The target is a sulfotransferase family protein from an unclassified member of the Anaerolineaceae, possibly a single domain of it. Its binding site is built from several helices and neighbouring loops, and mixes charged side chains with nonpolar ones. The binder is a 112-residue nanobody, numbered sequentially along its chain. All structures and binding outcomes described here are computed, not measured.

Target: MTSLRSVMKRLLGGNTFITVVSGLPRSGTSMMMSALRAGGMPLLVDGIREADANNPKGYFEYERVKKLPVGDTEWLKSAEGKALKIISALLEYLPDANQYRVIFMERDIDEILKSQKRMLARSGTKKDDAVSDEDMRRYFQAHLEEVHSLLEARDWLKVTYVSYNDILRNPVREFQRVAKFLEGRVEPALMTAVVDPTLYREKINGDR

Starting nanobody: EVQLVESGGGLVQAGGSLRLSCVASGIIDPFSQMAWYRQPPGNERDWVATIDLGSQDEADSVKGRFTVSRDNAKNTLYLQMNSLEPEDTATYYCWDLDDKIWGQGTLVTVSS

Predicted complex (target, then binder):
Amino acid sequence: MTSLRSVMKRLLGGNTFITVVSGLPRSGTSMMMSALRAGGMPLLVDGIREADANNPKGYFEYERVKKLPVGDTEWLKSAEGKALKIISALLEYLPDANQYRVIFMERDIDEILKSQKRMLARSGTKKDDAVSDEDMRRYFQAHLEEVHSLLEARDWLKVTYVSYNDILRNPVREFQRVAKFLEGRVEPALMTAVVDPTLYREKINGDR
Amino acid sequence: EVQLVESGGGLVQAGGSLRLSCVASGIIDPFSQMAWYRQPPGNERDWVATIDLGSQDEADSVKGRFTVSRDNAKNTLYLQMNSLEPEDTATYYCWDLDDKIWGQGTLVTVSS
Repeated sequence: MTSLRSVMKRLLGGNTFITVVSGLPRSGTSMMMSALRAGGMPLLVDGIREADANNPKGYFEYERVKKLPVGDTEWLKSAEGKALKIISALLEYLPDANQYRVIFMERDIDEILKSQKRMLARSGTKKDDAVSDEDMRRYFQAHLEEVHSLLEARDWLKVTYVSYNDILRNPVREFQRVAKFLEGRVEPALMTAVVDPTLYREKINGDR
Repeated sequence: EVQLVESGGGLVQAGGSLRLSCVASGIIDPFSQMAWYRQPPGNERDWVATIDLGSQDEADSVKGRFTVSRDNAKNTLYLQMNSLEPEDTATYYCWDLDDKIWGQGTLVTVSS
């Protein structure tokens, strides 16, 4: 006999998942973490730090993820129902004992390169003249191909790709798509307001 | 084929400094994500610092004391360790996140 508790578990999503925000640096992962938080998603973070010229990695870090390559994975059970940021190189270490929904942020590689150069210039860090932009682009392209293949091959890593530029152009549509991917666990209107809070007010007041 | 060789370990008094080096013996992509890990005697390997794409991140336990850096012209990753404490005693390993290659390790012993 099916109990009321069993019915409630099915209705409330009996398969819990971990939300993972990933991508190359400067691809918009911190923006997505901020939007998910505004949309009501609990975050797994050590603390919320401001990015600055001396620490450009920015917000929403959870240090324990750095131990994934050495087999430190038991804590992932406590990440169920939450979102955390994991850099793309570490996605391969996510064990199949958990279910994951990966929001993989994408951005034009040339824009990423330009953003990183500005960040390095602001920090006073000297760029290594032995490395060309073309070599950097080749590295990023090869790395992304590997990551995309990994994400498509592993059925415990369900993925959606989200363009940084598409969010800037149409945050309403993109955050509605993200909310659907997360089975309605976030409020897309609240996510949209964080990125462009004037978008709705201008439509309402534009007839004066 | 890439091999990673660490050096610069040794015996040092508490409060002292050491600089570890990790030299790659092949062509390493200059944007490969690289890291330092350490294994204290009788303990599991733990994360120390990562460098990628022009940014650096150090474990909270060493932040302000340890600094990771790289010199791509020399295919070398560095770990500058200042204000060493006995708890920093460990074998330090270099790790290439992209190629998944460990170095052999270099022992650091910090005496009190």

In the starting model, the nanobody's CDR1 lies against the target's V131, M136 and Y139, CDR2 reaches P25 and F140, and CDR3 meets P69, E92 and Y139. The framework rests on the target's helix and loop between E63 and V70. Each mutant is made from, and compared with, the best design so far, called the template.

After G54F, the predicted affinity for the target is higher. The CDR2 glycine only grazes the target's L120, whereas phenylalanine packs against P25, R26, I112, Q116 and F140. The ring probably helps by covering a partly nonpolar pocket that glycine leaves empty. This mutant becomes the template.

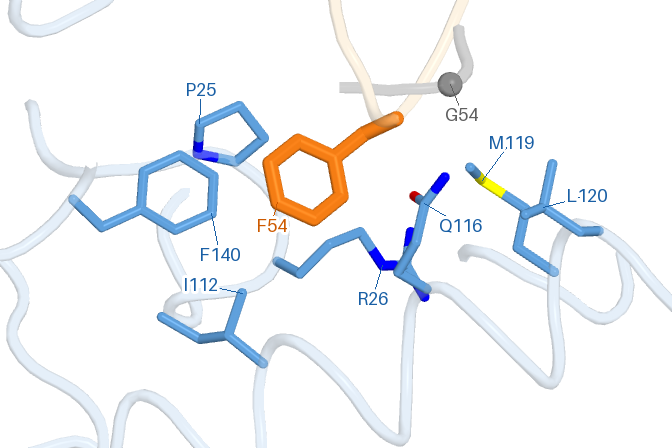
G54F beside target P25, I112, Q116 and F140, with the old residue gray, the new one orange and the target's residues blue. Each close-up shows one of several predicted models, with close polar atoms joined by dashes; the text goes by what most predictions agree on, which may be fewer bonds.

A first look at F31Y suggests that it hurts binding. Both CDR1 rings touch the target's V131, D135, M136 and Y139, so the contacts here do not explain the loss. The added hydroxyl may be awkward to accommodate in mostly nonpolar surroundings. F31 stays.

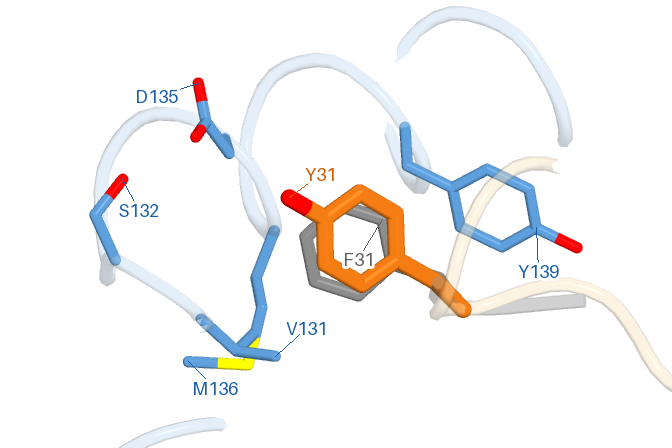
F31Y with target V131, D135, M136 and Y139.

Against the template, D29I/A59V is predicted to make a much poorer binder. In CDR1, D29 rests on the target's Y139, but isoleucine finds no lasting partner. In CDR2, valine merely brushes the target's E63, as alanine does, and the framework's R45 leaves the target's V70. The added nonpolar bulk buys no packing, and neither replacement is kept.

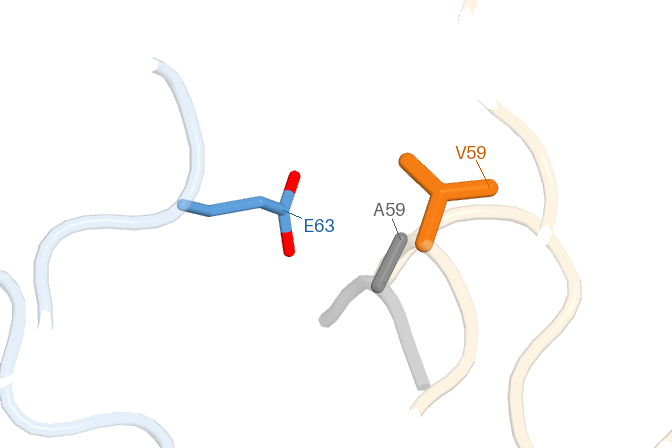
A59V next to target E63.

S32L/F54Q, in the models, greatly impairs binding. Leucine loses the CDR1 serine's faint touch on the target's Y139. Glutamine at 54 gives up P25, R26, I112 and F140, lying instead against Q116, L120 and M136. The nanobody's P30 also leaves V131, and its D98 loses a hydrogen bond to Y139. Vacating the pocket is a plausible cause, though either replacement could contribute. The template stands.

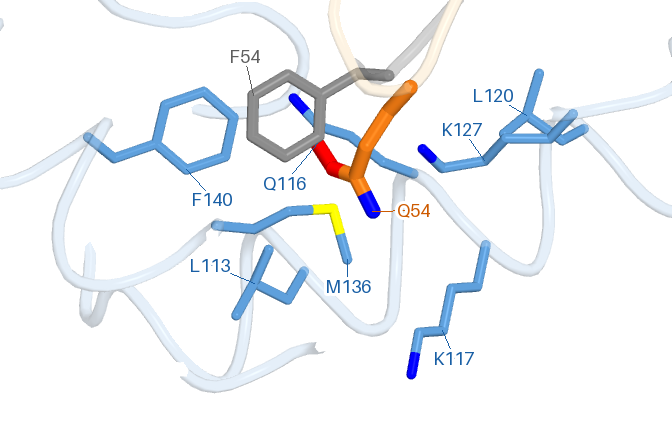
F54Q with target Q116, L120, M136 and F140, the old binder laid onto the new pose.

According to the prediction, D98W makes the nanobody worse at holding the target. The CDR3 aspartate both packs on the target's Y139 and hydrogen-bonds to it. Tryptophan keeps the packing and reaches A142 and H143, while the neighbouring L97 gains the target's L90, but the hydrogen bond disappears. A well-placed polar bond seems to be worth more here than extra surface, and D98 remains.

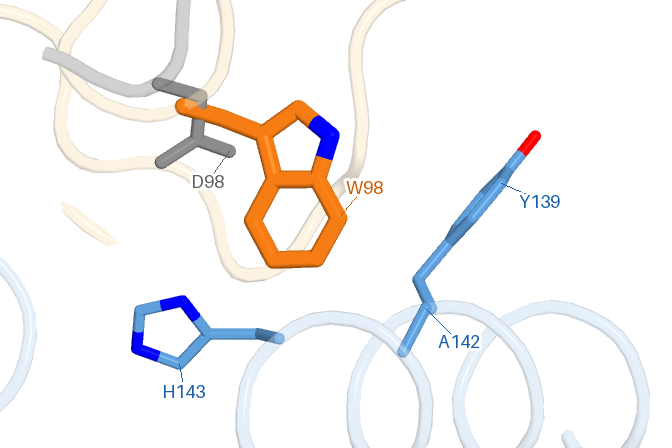
D98W with target Y139, A142 and H143.

Given T50V/S55L, predicted binding drops sharply. In the template's CDR2, T50 just reaches the target's K66 and S55 has no consistent contact. The mutant yields no reliable bound structure, so the contacts offer no explanation. Both small hydroxyl side chains are retained.

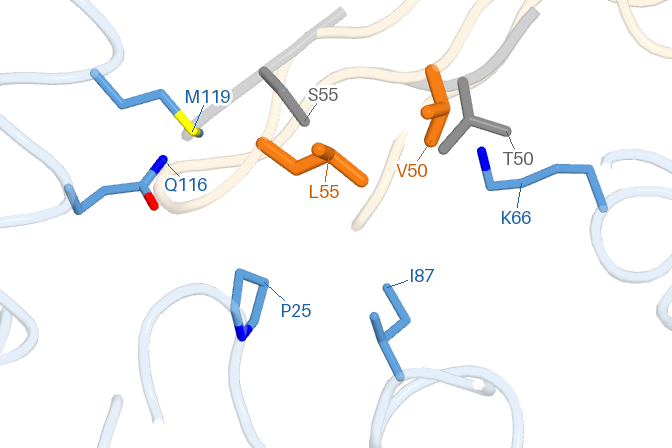
T50V/S55L with target P25, K66, I87, Q116 and M119.

After K100G, the computed affinity is far lower. The CDR3 lysine lies along the target's E92 and forms a salt bridge with it; with glycine, the complex cannot be placed with confidence. The lost charge pair is a likely reason, although glycine may also loosen the loop. K100 stays.

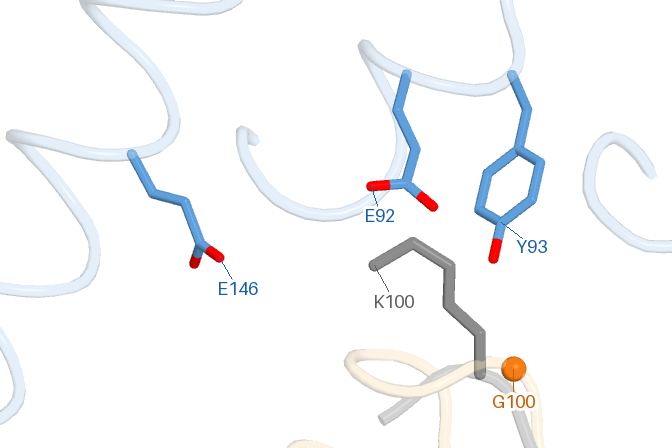
K100G with target E92, Y93 and E146.

On a quick reading, the prediction for F54W/S55G looks about neutral. Tryptophan keeps phenylalanine's contacts with the target's P25, I112, Q116 and F140, though not R26, and glycine skims L120. The nanobody's L53 gains Y139, while P30 and K100 lose their packing on V131 and E92. The pocket appears to accept a larger ring, but without a net gain the template is unchanged.

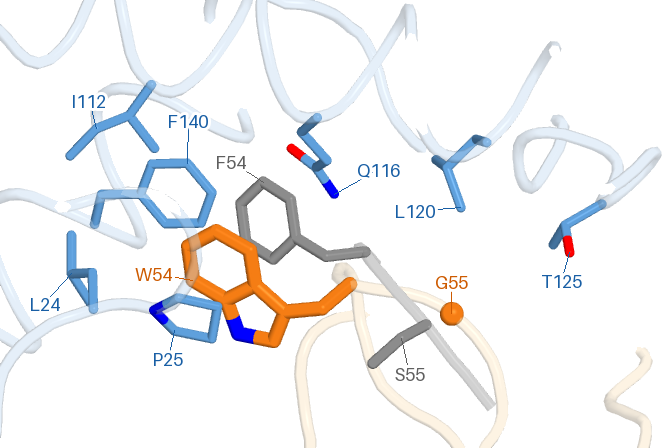
F54W/S55G with target P25, I112, Q116, L120 and F140.

Relative to the template, F54H/S55F is expected to bind far more weakly. No trustworthy pose emerges to compare with that of F54 in its pocket. Histidine is smaller and more polar than phenylalanine, and a bulky residue at 55 may crowd CDR2, as leucine may have done. The two effects cannot be separated, and the mutant is dropped.

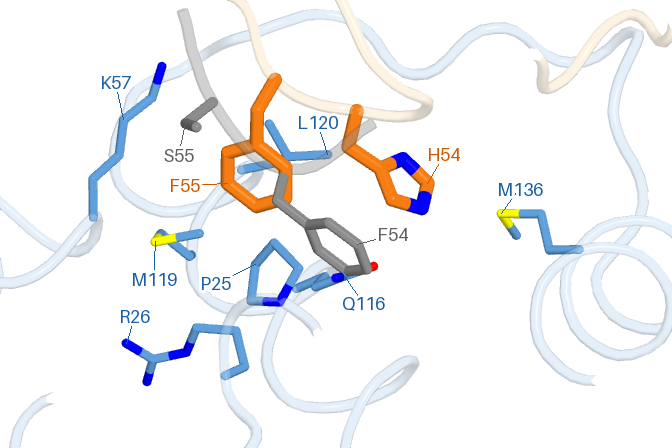
F54H/S55F with target P25, R26, Q116, M119 and L120.

S32D impairs modelled binding. Serine's light contact with the target's Y139 vanishes, and three other interactions go with it: the nanobody's P30 with V131, L53 with M136, and the D98 hydrogen bond to Y139. In this template, aspartate seems to unsettle the surrounding loops, so serine is kept.

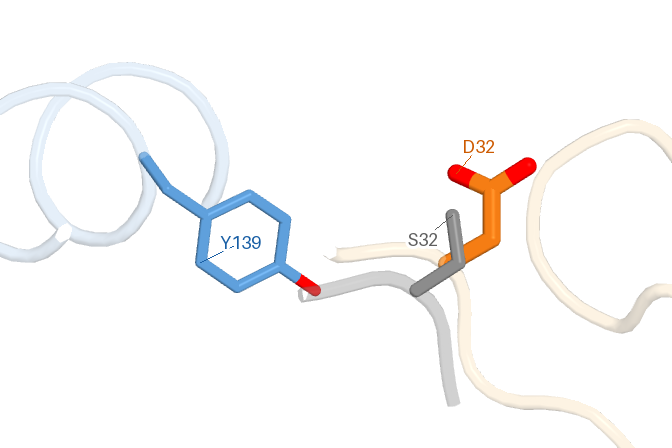
S32D beside target Y139.

The prediction has F31L/L53V holding the target better. L31 keeps the target's V131, M136 and Y139, lets go of D135, and makes a backbone hydrogen bond to Y139. In CDR2, V53 packs on M136 and F140 as leucine does, but lacks its backbone bond to Q116. K100 again loses its packing on E92, so that contact seems dispensable. The smaller side chains may seat the two loops more comfortably, though neither can be credited alone. This mutant is the new template.

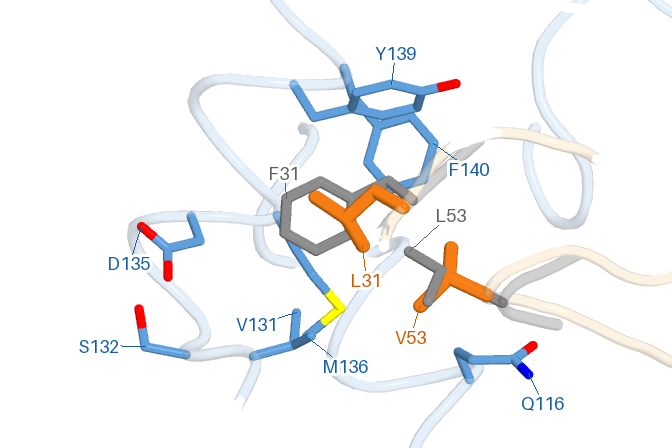
F31L/L53V with target Q116, V131, M136, Y139 and F140.

With L31M/F54W, expected binding stays roughly level. Methionine keeps leucine's packing and extends to the target's F140, while tryptophan occupies the same pocket and adds R26. However, the backbone hydrogen bonds from these positions to Y139 and Q116 are lost, and the nanobody's V53 comes away from M136 and F140. Gains and losses apparently cancel, and the template stands.

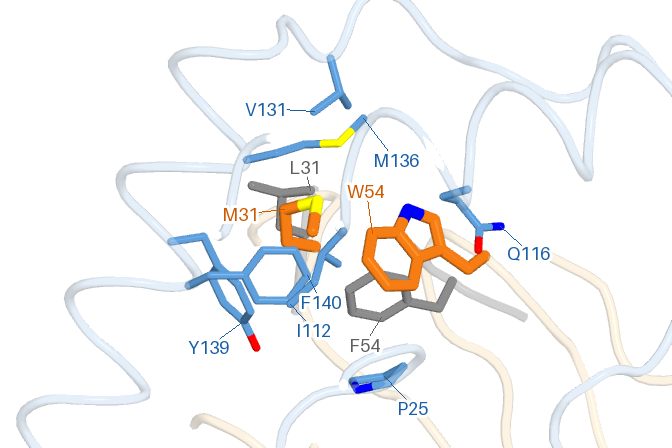
L31M/F54W with target P25, I112, Q116, V131, M136, Y139 and F140.

After D29G/F54D, the predicted affinity is much lower. Glycine hardly reaches the target's Y139, on which D29 packs. Aspartate at 54 touches only Q116 and M119, abandoning P25, I112 and F140, and the nanobody's D46 loses its packing on the target's K67. A carboxylate is probably ill suited to the pocket, though the CDR1 replacement may share the blame. Both are discarded.

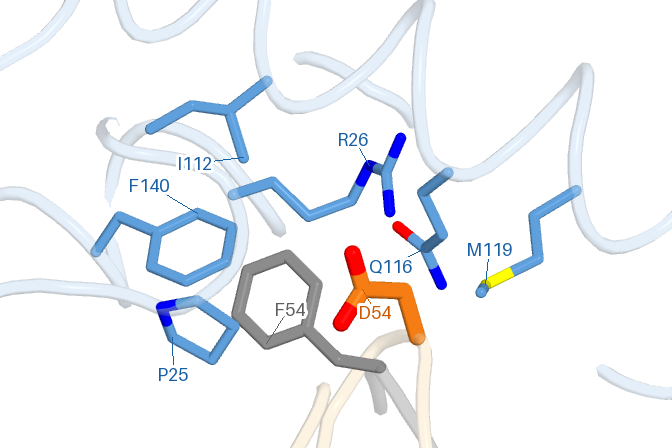
F54D with target P25, I112, Q116, M119 and F140.

At first pass, S32D/Q33I seems to help predicted binding. D32 grazes the target's Y139 just as serine does. Beside it in CDR1, I33 lightly touches A89 and Y139, as glutamine does, and no longer reaches I87. These contacts do not account for the gain. Since S32D alone was unfavourable earlier, isoleucine in fairly nonpolar surroundings is the likelier source, but the template has changed in between and Q33I is never tested alone. Both replacements are carried forward.

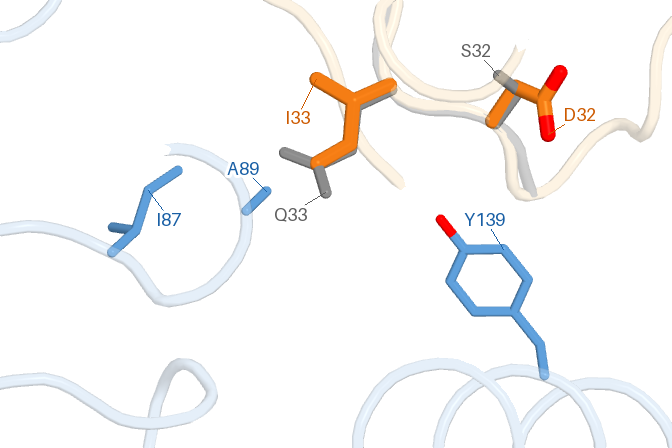
S32D/Q33I with target I87, A89 and Y139.

Against this template, M34L/L97Q is predicted to give a far poorer binder. Neither residue at CDR1 position 34 makes a regular contact with the target. In CDR3, L97 packs on the target's A89, whereas glutamine lies against G58 and Y59 and hydrogen-bonds to the Y59 backbone. The whole nanobody shifts, and its D57 loses a salt bridge to the target's K66. Removing a nonpolar anchor may permit the move, though M34L could also alter the nanobody's interior. The mutant is not kept.

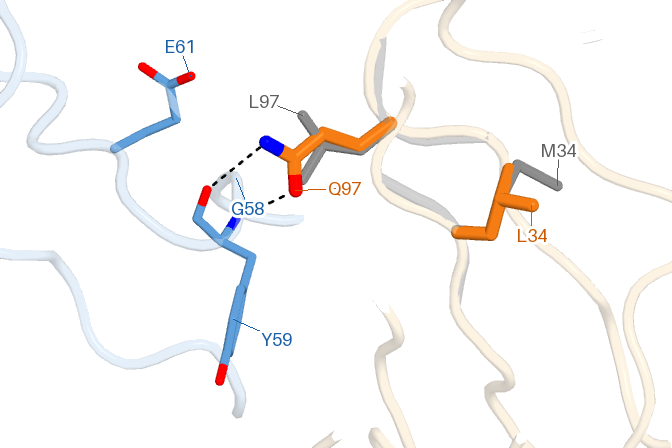
M34L/L97Q with target G58, Y59 and E61, the old binder laid onto the new pose.

The best design carries F31L/S32D/Q33I/L53V/G54F. It is predicted to bind far better than the starting nanobody, with a confidently modelled interface.

Final nanobody: EVQLVESGGGLVQAGGSLRLSCVASGIIDPLDIMAWYRQPPGNERDWVATIDVFSQDEADSVKGRFTVSRDNAKNTLYLQMNSLEPEDTATYYCWDLDDKIWGQGTLVTVSS

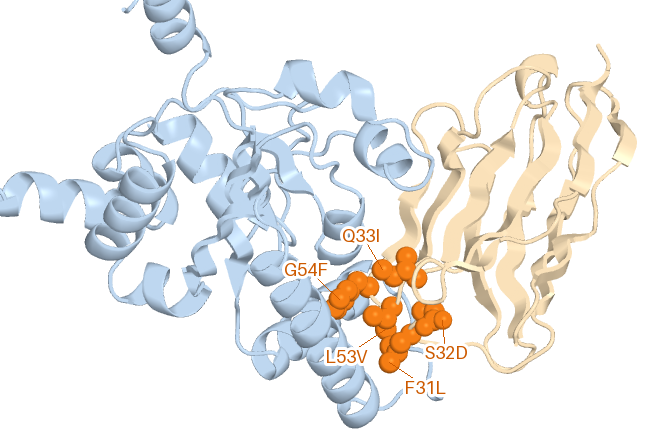
The final complex, with the target pale blue, the nanobody pale orange and the side chains that differ from the start as orange spheres.

For this target, the predictions favor a large, nonpolar aromatic side chain at nanobody position 54, set against the target's P25, I112, Q116 and F140. Phenylalanine serves, and tryptophan is tolerated in the pairs tried. They also favor aliphatic residues at 31 and 53, on the target's V131, M136 and Y139, and the D32/I33 pair taken together. In CDR3, the preferred arrangement is leucine at 97 on the target's A89, aspartate at 98 hydrogen-bonded to Y139, and lysine at 100 paired with E92. The nanobody's Y37, R45, W47 and W102 rest on the target's E63 to V70 stretch, while its D46 and D57 pair with K67 and K66, although none of these is tested by replacement.

The predictions argue against tyrosine at 31, tryptophan at 98 and glycine at 100. On the weaker evidence of paired replacements, they also disfavor polar or charged residues at 54, bulk at 55, glutamine at 97 and the loss of D29.